Client: The target is a cyclic nucleotide-binding domain-containing protein from Verrucomicrobiae: MSRLLELAGDAPEIHFAPGEVLIEEGVPFPDLYILKEGEVEIRRDMLSIGKISKKGSAIGEMSALLGIAPTATAIALTPCTFAVVKNASAFVCDNHEVTLEIARNLAHRLSWMTRTYVEQIYDDI

The starting binder is a nanobody: QVQLQESGGGLVQPGGSLRLSCAASGSITSFDFTGWYRQPPGKQREWVATITSSGTLYYADSVKGRFAISRDNAKNTVYLQMNDLKPEDTAVYYCNALLGPVTSWGQGTQVTVSS

Computed backbone of the complex, before any changes:
């Protein structure tokens, strides 16, 4: 089990059908989703900019960290199951273990982007 | 812009079968996801089945093995074959077409499973 799912504890589950929108660009999102099963596509202005399928991946952490509305839309590509953490800001910012885990994930993403010479840099994954 | 119209609902006994149809007034293949939802009496709408633009099929666990979704692109129609119907399948069935946040819904067709 991923570390973020362990830290979320007994958080309730939410399910999305294929094609359903999890997070809409520009629409406030106060919660955090942690992927248990399925695949999610990230779109900005209708363009696919990435996919997320690794169990334990967080969705919505950038809004919690930066206090901004999502800069991209997240859509289920398959049936998906997530752990739902209410009050993402408190979970992410007020729990040192969670904050450290998210910081490590962001550092890995930045390191990867620096090596791969990506043409575009996205604020949200 | 796509208008969707469901048909084929009705009253059926447990163990029976029905086939629902969803005719689209525009190109249904322009949407990434088309499929069926249902709203049981006094409950929230729940997902039933989806067919993607590439033809991949997905089903809710509660209907796997009993329901089959299909599409006829020439007729611009999506079908839901419902077999071995149970009283808990009683609901208003809606078809939809999804492209990101853009959603088109039909008006719904009633399915009642009762002896």
């Amino acid at each position: 089990m991923s570390r973020l799912l362990e830290l979320a504890g007994d958080a309730p589950e939410i399910h999305f059908a294929p094609g359903e929108v999890l997070i809409e660009e520009g629409v406030p999102f106060p919660d955090l989703y942690i992927l248990k099963e399925g695949e999610v596509e990230i779109r900005r202005d209708m363009l696919s900019i990435g996919k997320i399928s690794k169990k334990g991946s967080a969705i919505g952490e950038m809004s919690a960290l930066l206090g901004i509305a999502p800069t991209a839309t997240a859509i289920a590509l398959t049936p998906c199951t997530f752990a739902v953490v209410k009050n993402a800001s408190a979970f992410v910012c007020d729990n040192h273990e969670v904050t450290l885990e998210i910081a490590r994930n962001l550092a890995h993403r930045l390191s990867w982007m620096t090596r791969t010479y990506v043409e575009q840099i996205y604020d949200d994954i | 812009q796509v208008q969707l119209q469901e048909s084929g609902g009705g009253l059926v006994q447990p163990g029976g079968s029905l086939r629902l149809s969803c005719a689209a007034s525009g190109s249904i293949t322009s949407f990434d996801f088309t499929g069926w939802y249902r709203q049981p009496p006094g409950k929230q709408r729940e997902w039933v089945a989806t067919i993607t633009s590439s033809g991949t099929l997905y089903y809710a666990d509660s209907v796997k093995g009993r329901f089959a979704i299909s599409r006829d692109n020439a007729k611009n129609t999506v079908y839901l074959q419902m077999n071995d119907l149970k009283p808990e399948d009683t609901a208003v069935y809606y078809c939809n077409a999804l492209l990101g946040p853009v959603t088109s819904w039909g008006q719904g067709t009633q399915v009642t499973v009762s002896s």

How does it sit?

Consultant: Every structure and binding outcome here is computed, not measured. Numbering is sequential along each chain, rather than by an antibody scheme.

The nanobody gathers around the target loop containing Pro18 and Gly19. Binder Phe33 in CDR1 covers both, along with target Leu77. In CDR2, Thr50 meets target Pro18, while Tyr58 lies against target Pro18, Thr78 and Pro79. Leu98 in CDR3 touches target Gly19. From the framework, Trp47 rests on target Ala17, Pro18 and Pro79, and Tyr37 hydrogen-bonds to target Glu20. Binder Asp32 forms a salt bridge with Arg43 on a target strand.

Client: Is the p.Leu98Ile/p.Val102Arg variant worse at binding than the starting design?

Consultant: No, it's predicted to be better, and becomes the working design. Ile98 keeps the contact with target Gly19, and position 102 has no lasting contact before or after. Binder Pro101 newly meets target Met46, so a CDR3 adjustment may help, though neither mutation can be credited alone.

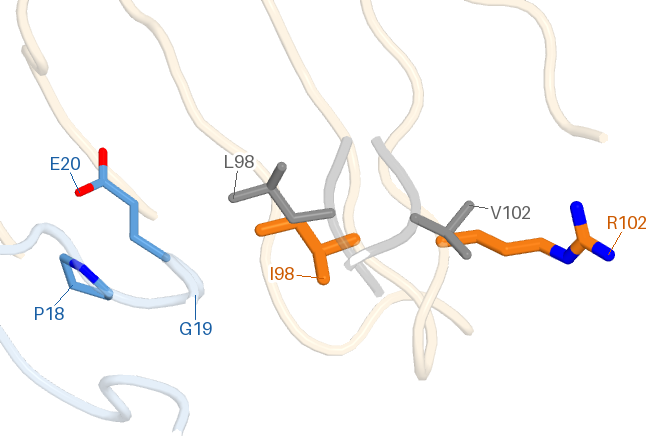
p.Leu98Ile/p.Val102Arg near target Pro18, Gly19 and Glu20, with old side chains gray, new ones orange and target residues blue. Dashes in these pictures mark polar contacts in a single prediction; a bond that most other predictions lack is treated as absent in the text.

Client: True or false: with p.Thr50Asn/p.Tyr58Trp, the binder no longer binds as well as the working design.

Consultant: True, predicted binding is far worse. Asn50 adds a hydrogen bond to the backbone of target Pro18, and Trp58 touches the same residues as the tyrosine, so the contacts don't explain the drop.

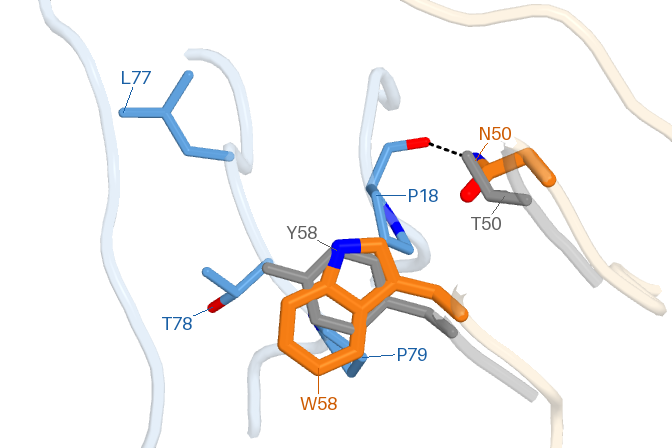
p.Thr50Asn/p.Tyr58Trp beside target Pro18, Thr78 and Pro79.

Client: How should p.Thr34Val/p.Leu99Arg/p.Pro101Thr rank against the working design?

Consultant: Above it in predicted binding, so all three carry forward. Binder position 101 moves from target Met46 to Val21, while 34 and 99 stay without steady contacts. Removing proline's ring may let CDR3 settle differently, but that mutation isn't isolated.

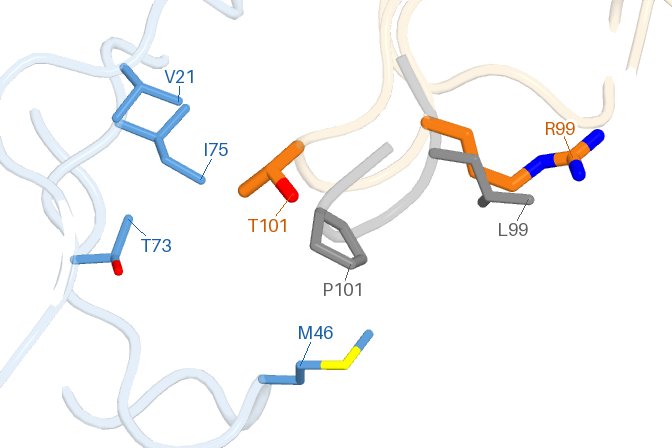
p.Leu99Arg/p.Pro101Thr with target Val21, Met46, Thr73 and Ile75.

Client: Does binding get worse or better with p.Tyr58Pro/p.Gly100Ala/p.Thr101Arg?

Consultant: Far worse, the predictions say. Pro58 keeps target Pro79 but loses Pro18 and Thr78. Ala100, like glycine, only grazes target Arg43 and Ile75. Arg101 trades target Val21 for a salt bridge with Glu24, which apparently cannot offset losing the aromatic ring.

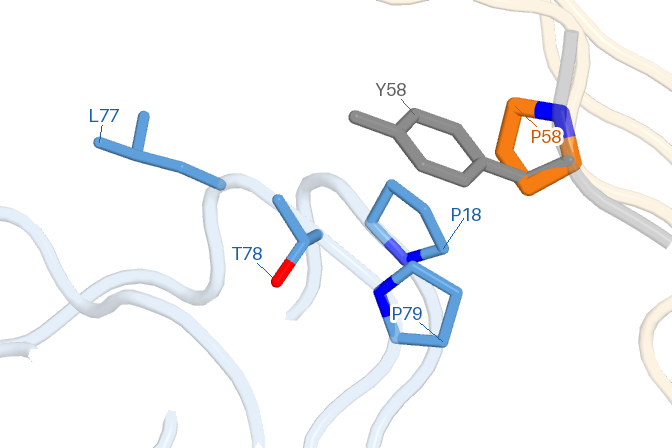
p.Tyr58Pro beside target Pro18, Thr78 and Pro79.

Client: Is p.Asp32Thr/p.Tyr58Ser likely to strengthen binding?

Consultant: No, it's expected to weaken it greatly. Asp32 only brushes target Arg43 in this working design, and threonine loses even that. Ser58 reaches target Pro79 but no longer Pro18 or Thr78. Aromatic faces stack well on proline rings, and serine probably leaves that patch uncovered.

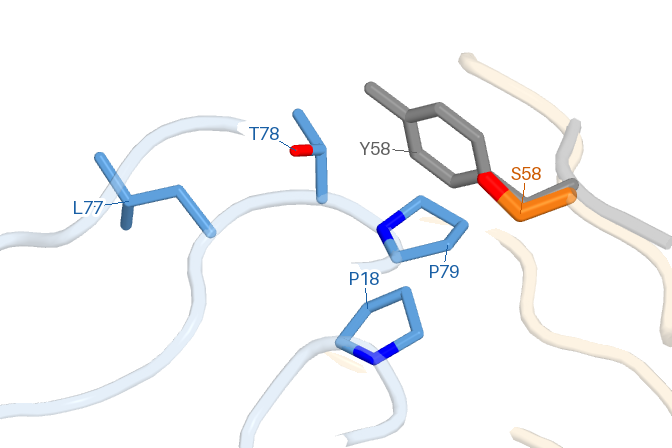
p.Tyr58Ser beside target Pro18, Thr78 and Pro79.

Client: Is p.Thr50Tyr/p.Gly100Arg harmful or helpful to the complex?

Consultant: Very harmful in the predictions, which give no reliable placement of the binder. Thr50 sits against target Pro18 and Gly100 skims target Arg43 and Ile75. Much larger side chains might crowd those spots, but there are no new contacts to check.

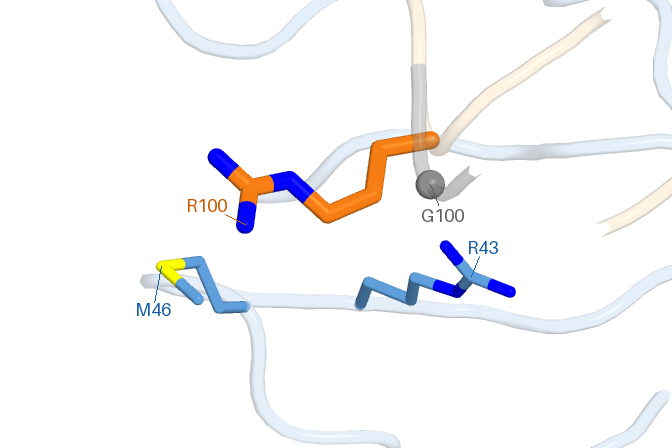
p.Gly100Arg with target Arg43 and Met46.

Client: Is p.Thr50Ile/p.Tyr58Trp/p.Thr101Ile worse at binding than the working design?

Consultant: Yes, it's predicted to be worse. Each position keeps its target partners: Pro18 for Ile50, Val21 for Ile101, and Pro18, Thr78 and Pro79 for Trp58. That leaves the decline unexplained, though the added hydrophobic bulk evidently brings no net benefit.

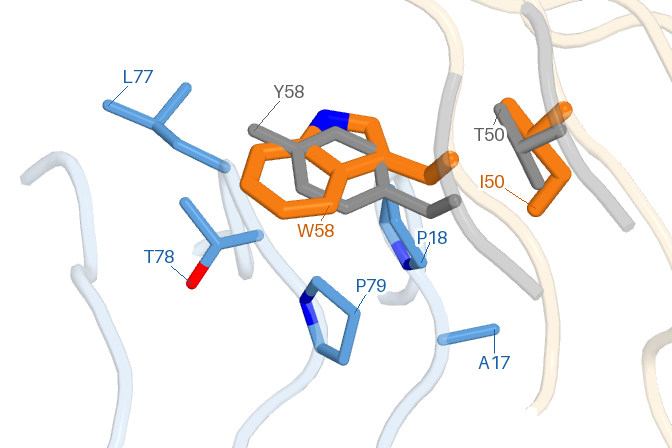
p.Thr50Ile/p.Tyr58Trp near target Ala17, Pro18, Thr78 and Pro79.

Client: True or false: p.Asp32Tyr/p.Phe33Gln/p.Ile98His binds less well than the working design.

Consultant: True, far less well as modelled, with no dependable pose. The acid near target Arg43 goes, and polar side chains replace the hydrophobic cover over target Pro18, Gly19 and Leu77. Losing that cover is a plausible cause.

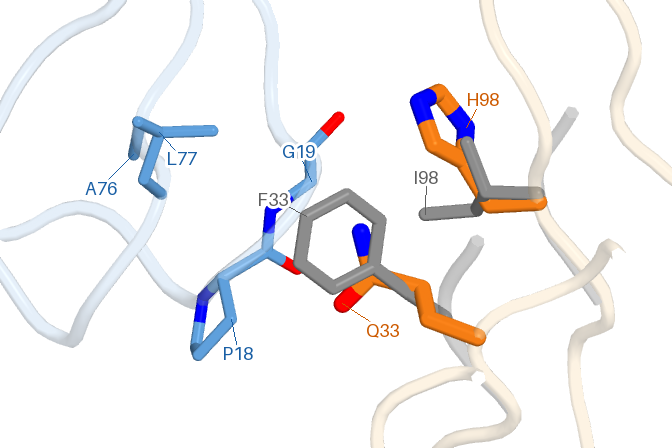
p.Phe33Gln/p.Ile98His laid onto the earlier design's pose, near target Pro18, Gly19 and Leu77.

Client: Where does p.Phe33Ser/p.Thr101Ile rank against the working design?

Consultant: Far below it in predicted binding, and its placement is uncertain. Serine is probably too small to span target Pro18, Gly19 and Leu77 as Phe33 does. Ile101 still reaches target Val21 in an earlier step, so suspicion falls mainly on position 33.

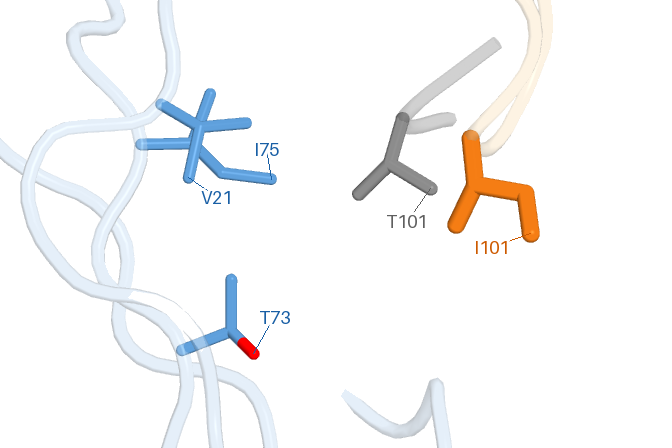
p.Thr101Ile overlaid on the earlier design's pose, with target Val21, Thr73 and Ile75.

Client: Does p.Ile98His/p.Gly100Gln make binding worse or better?

Consultant: Much worse, by prediction, with no trustworthy arrangement of the complex. Histidine may fit target Gly19 less well than an aliphatic side chain, and glutamine may lack room near target Arg43 and Ile75. Either could be responsible.

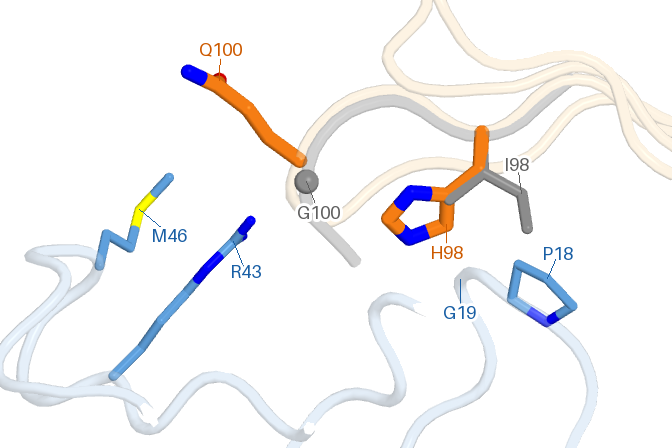
p.Ile98His/p.Gly100Gln laid onto the earlier design's pose, near target Gly19, Arg43 and Met46.

Client: Is p.Thr50Arg/p.Tyr58Arg likely to strengthen binding?

Consultant: No, modelled binding falls sharply and no clear pose emerges. Both original residues lie against target Pro18, with Tyr58 extending to Thr78 and Pro79. Two long, positive side chains probably suit this uncharged patch poorly.

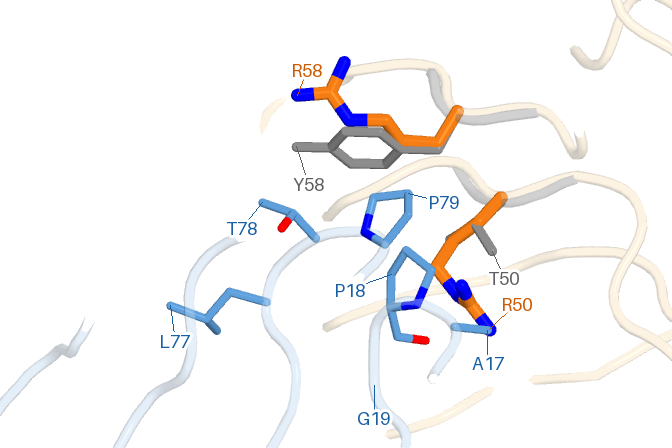
p.Thr50Arg/p.Tyr58Arg overlaid on the earlier design's pose, beside target Pro18, Thr78 and Pro79.

Client: Is p.Ser30Leu/p.Ile98Leu harmful or helpful?

Consultant: Helpful, the predictions say, and it becomes the working design. Position 30 has no steady contact either way. The restored Leu98 touches target Ile75 as well as Gly19. Binder Arg99 now meets target Met46, the Gly100 backbone hydrogen-bonds to target Arg43, and Thr101 leaves target Val21 for Arg43. Binder Trp47 loses target Pro79.

CDR3 seems to seat better around target Arg43. Leucine's different branching may suit the altered loop, although an indirect effect of Leu30 remains possible.

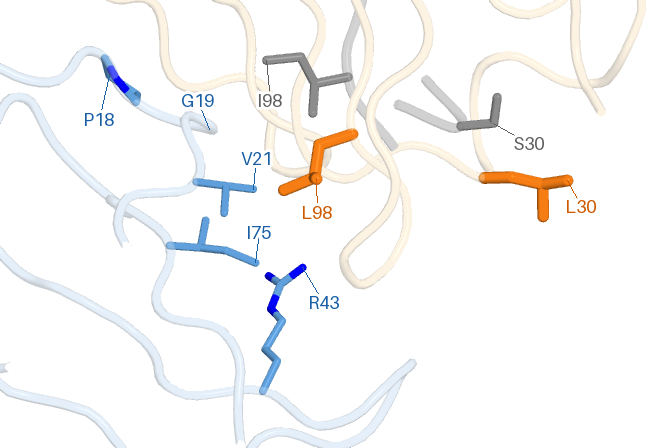
p.Ser30Leu/p.Ile98Leu with target Gly19, Val21, Arg43 and Ile75.

Client: Is p.Phe33Leu/p.Arg99Tyr worse at binding than this working design?

Consultant: Yes, it's computed to be far worse. Leu33 keeps target Pro18 but loses Gly19 and Leu77, and binder Leu98 also comes off Gly19. Tyr99 retains target Met46, and Asp32 gains packing against target Arg43. The thinner cover over the target loop is the likeliest cost.

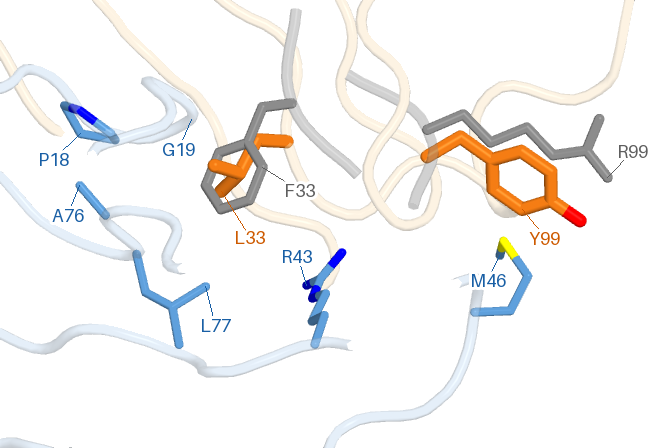
p.Phe33Leu/p.Arg99Tyr with target Pro18, Gly19, Met46 and Leu77.

Client: True or false: with p.Asp32Pro/p.Arg99Gln, the binder no longer binds as well.

Consultant: True, it's predicted to bind less well. Pro32 loses the working design's salt bridge to target Arg43, and Gln99 lets go of target Met46. Binder Gly100 and Thr101 also leave Arg43, and Leu98 leaves target Ile75. New contacts, Trp47 with target Pro79, Leu98 with target Glu20 and Thr101 with target Glu24, apparently don't compensate.

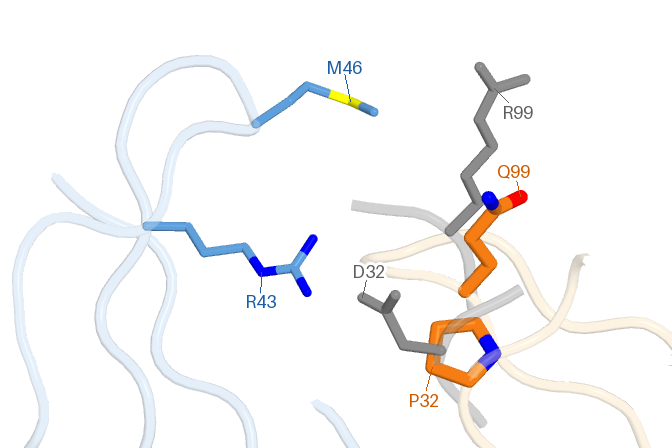
p.Asp32Pro/p.Arg99Gln near target Arg43 and Met46.

Client: How should p.Phe33His/p.Leu98Arg/p.Arg99Pro rank against the working design?

Consultant: Far below it in the predictions, without a credible pose. Polarity and charge replace hydrophobic contacts with target Pro18, Gly19, Ile75 and Leu77, while proline may distort CDR3 near target Met46. Their effects can't be separated.

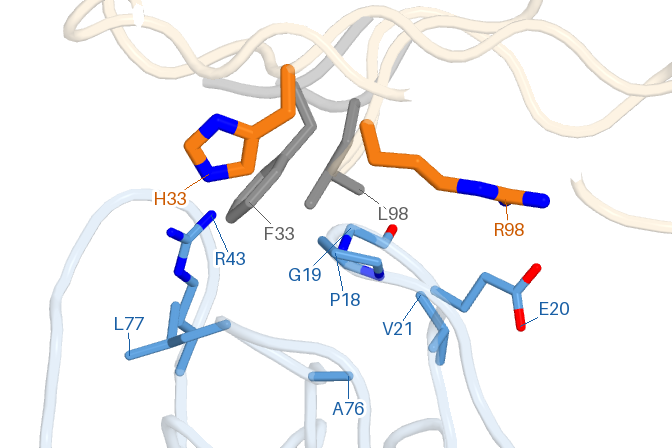
p.Phe33His/p.Leu98Arg laid onto the earlier design's pose, near target Pro18, Gly19, Glu20 and Leu77.

Client: Does binding get worse or better with p.Phe31Leu/p.Val34Thr/p.Thr52Asp?

Consultant: Most likely neither; predicted binding is about the same, so the working design stays. None of these positions holds a steady contact before or after, though binder Asp32 gains packing against target Arg43. This suggests Val34 is dispensable here.

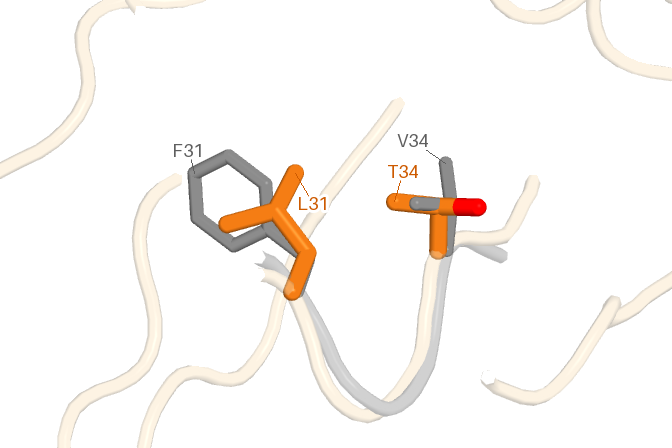
p.Phe31Leu/p.Val34Thr, with no target residue close enough to draw.

Client: Is p.Tyr58Thr/p.Gly100Arg likely to strengthen binding?

Consultant: No, a large weakening is predicted. Thr58 still touches target Pro18 and Pro79. Arg100 keeps the backbone hydrogen bond to target Arg43 and picks up Met46, but binder Arg99 loses Met46 and Thr101 loses target Asp45. Arginine may displace its neighbours, and threonine may cover the prolines less fully.

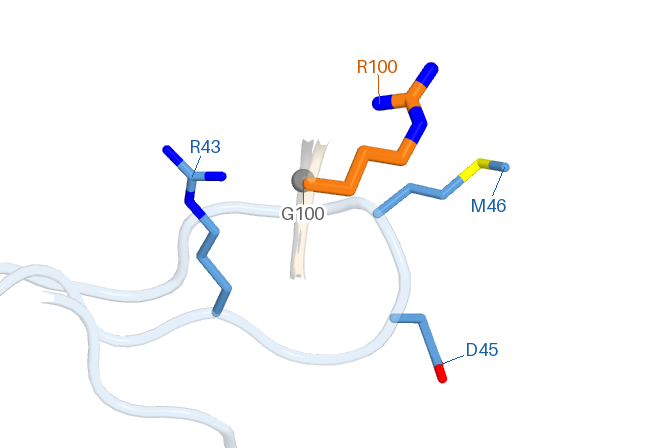
p.Gly100Arg beside target Arg43, Asp45 and Met46.

Client: Is p.Thr29Ala/p.Phe31Leu/p.Ser54Gly harmful or helpful?

Consultant: Neither; it's modelled as roughly neutral and isn't carried forward. Old and new side chains alike make no lasting target contact, which probably explains the tolerance.

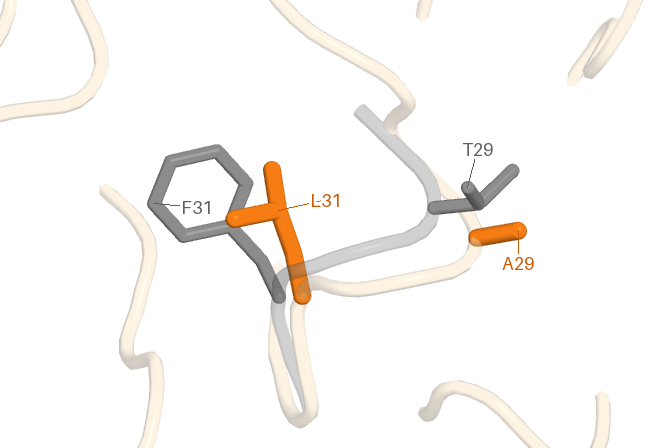
p.Thr29Ala/p.Phe31Leu, with no target residue near enough to show.

Client: Is p.Phe33Met/p.Arg99Tyr/p.Thr101Leu worse at binding than the working design?

Consultant: Yes, far worse by prediction. Met33 keeps target Pro18, Gly19 and Leu77, but Tyr99 loses target Met46. Leu101 retains target Arg43 and Thr73 while exchanging Asp45 for Met46. Flexible methionine may be a poor substitute for a flat ring, though the CDR3 mutations could matter as much.

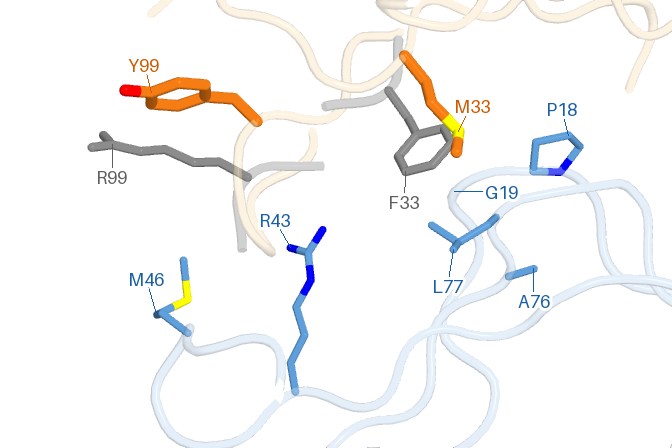
p.Phe33Met/p.Arg99Tyr with target Pro18, Gly19, Met46 and Leu77.

Client: Which design is best overall?

Consultant: The one carrying p.Ser30Leu/p.Thr34Val/p.Leu99Arg/p.Pro101Thr/p.Val102Arg, with a confidently modelled interface and far better predicted binding than the start: QVQLQESGGGLVQPGGSLRLSCAASGSITLFDFVGWYRQPPGKQREWVATITSSGTLYYADSVKGRFAISRDNAKNTVYLQMNDLKPEDTAVYYCNALRGTRTSWGQGTQVTVSS

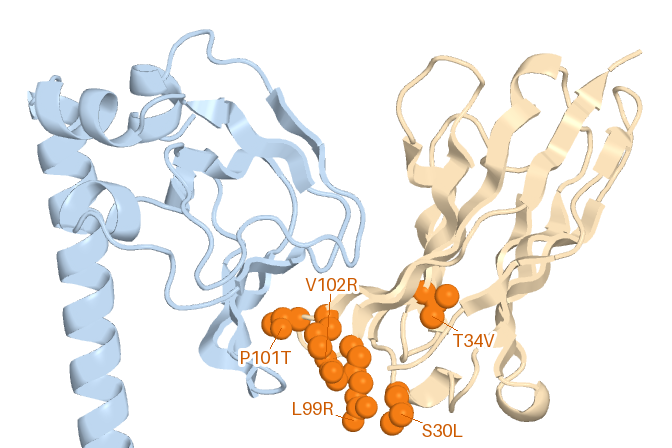
The whole final complex, with the target pale blue, the binder pale orange and side chains that differ from the start as orange spheres.

Client: What does this target want from a binder?

Consultant: The predictions favor close, largely hydrophobic cover over target Pro18, Gly19, Leu77 and Pro79. On the binder, that means phenylalanine at 33, tyrosine at 58, compact threonine at 50 and an aliphatic residue at 98, leucine in the best design. Framework Trp47 adds packing and Tyr37 bonds to target Glu20, though neither is varied.

They also favor a hold around target Arg43: an acid at binder position 32, glycine at 100 offering its backbone, and threonine at 101 against target Arg43, Asp45 and Thr73, with binder Arg99 lying along target Met46.

They disfavor variants that replace Phe33 or Tyr58, enlarge Thr50 or Gly100, or put histidine or arginine at 98, while binder positions 29, 31, 34, 52 and 54 appear tolerant. Because every step combines mutations, these preferences for individual positions remain inferences.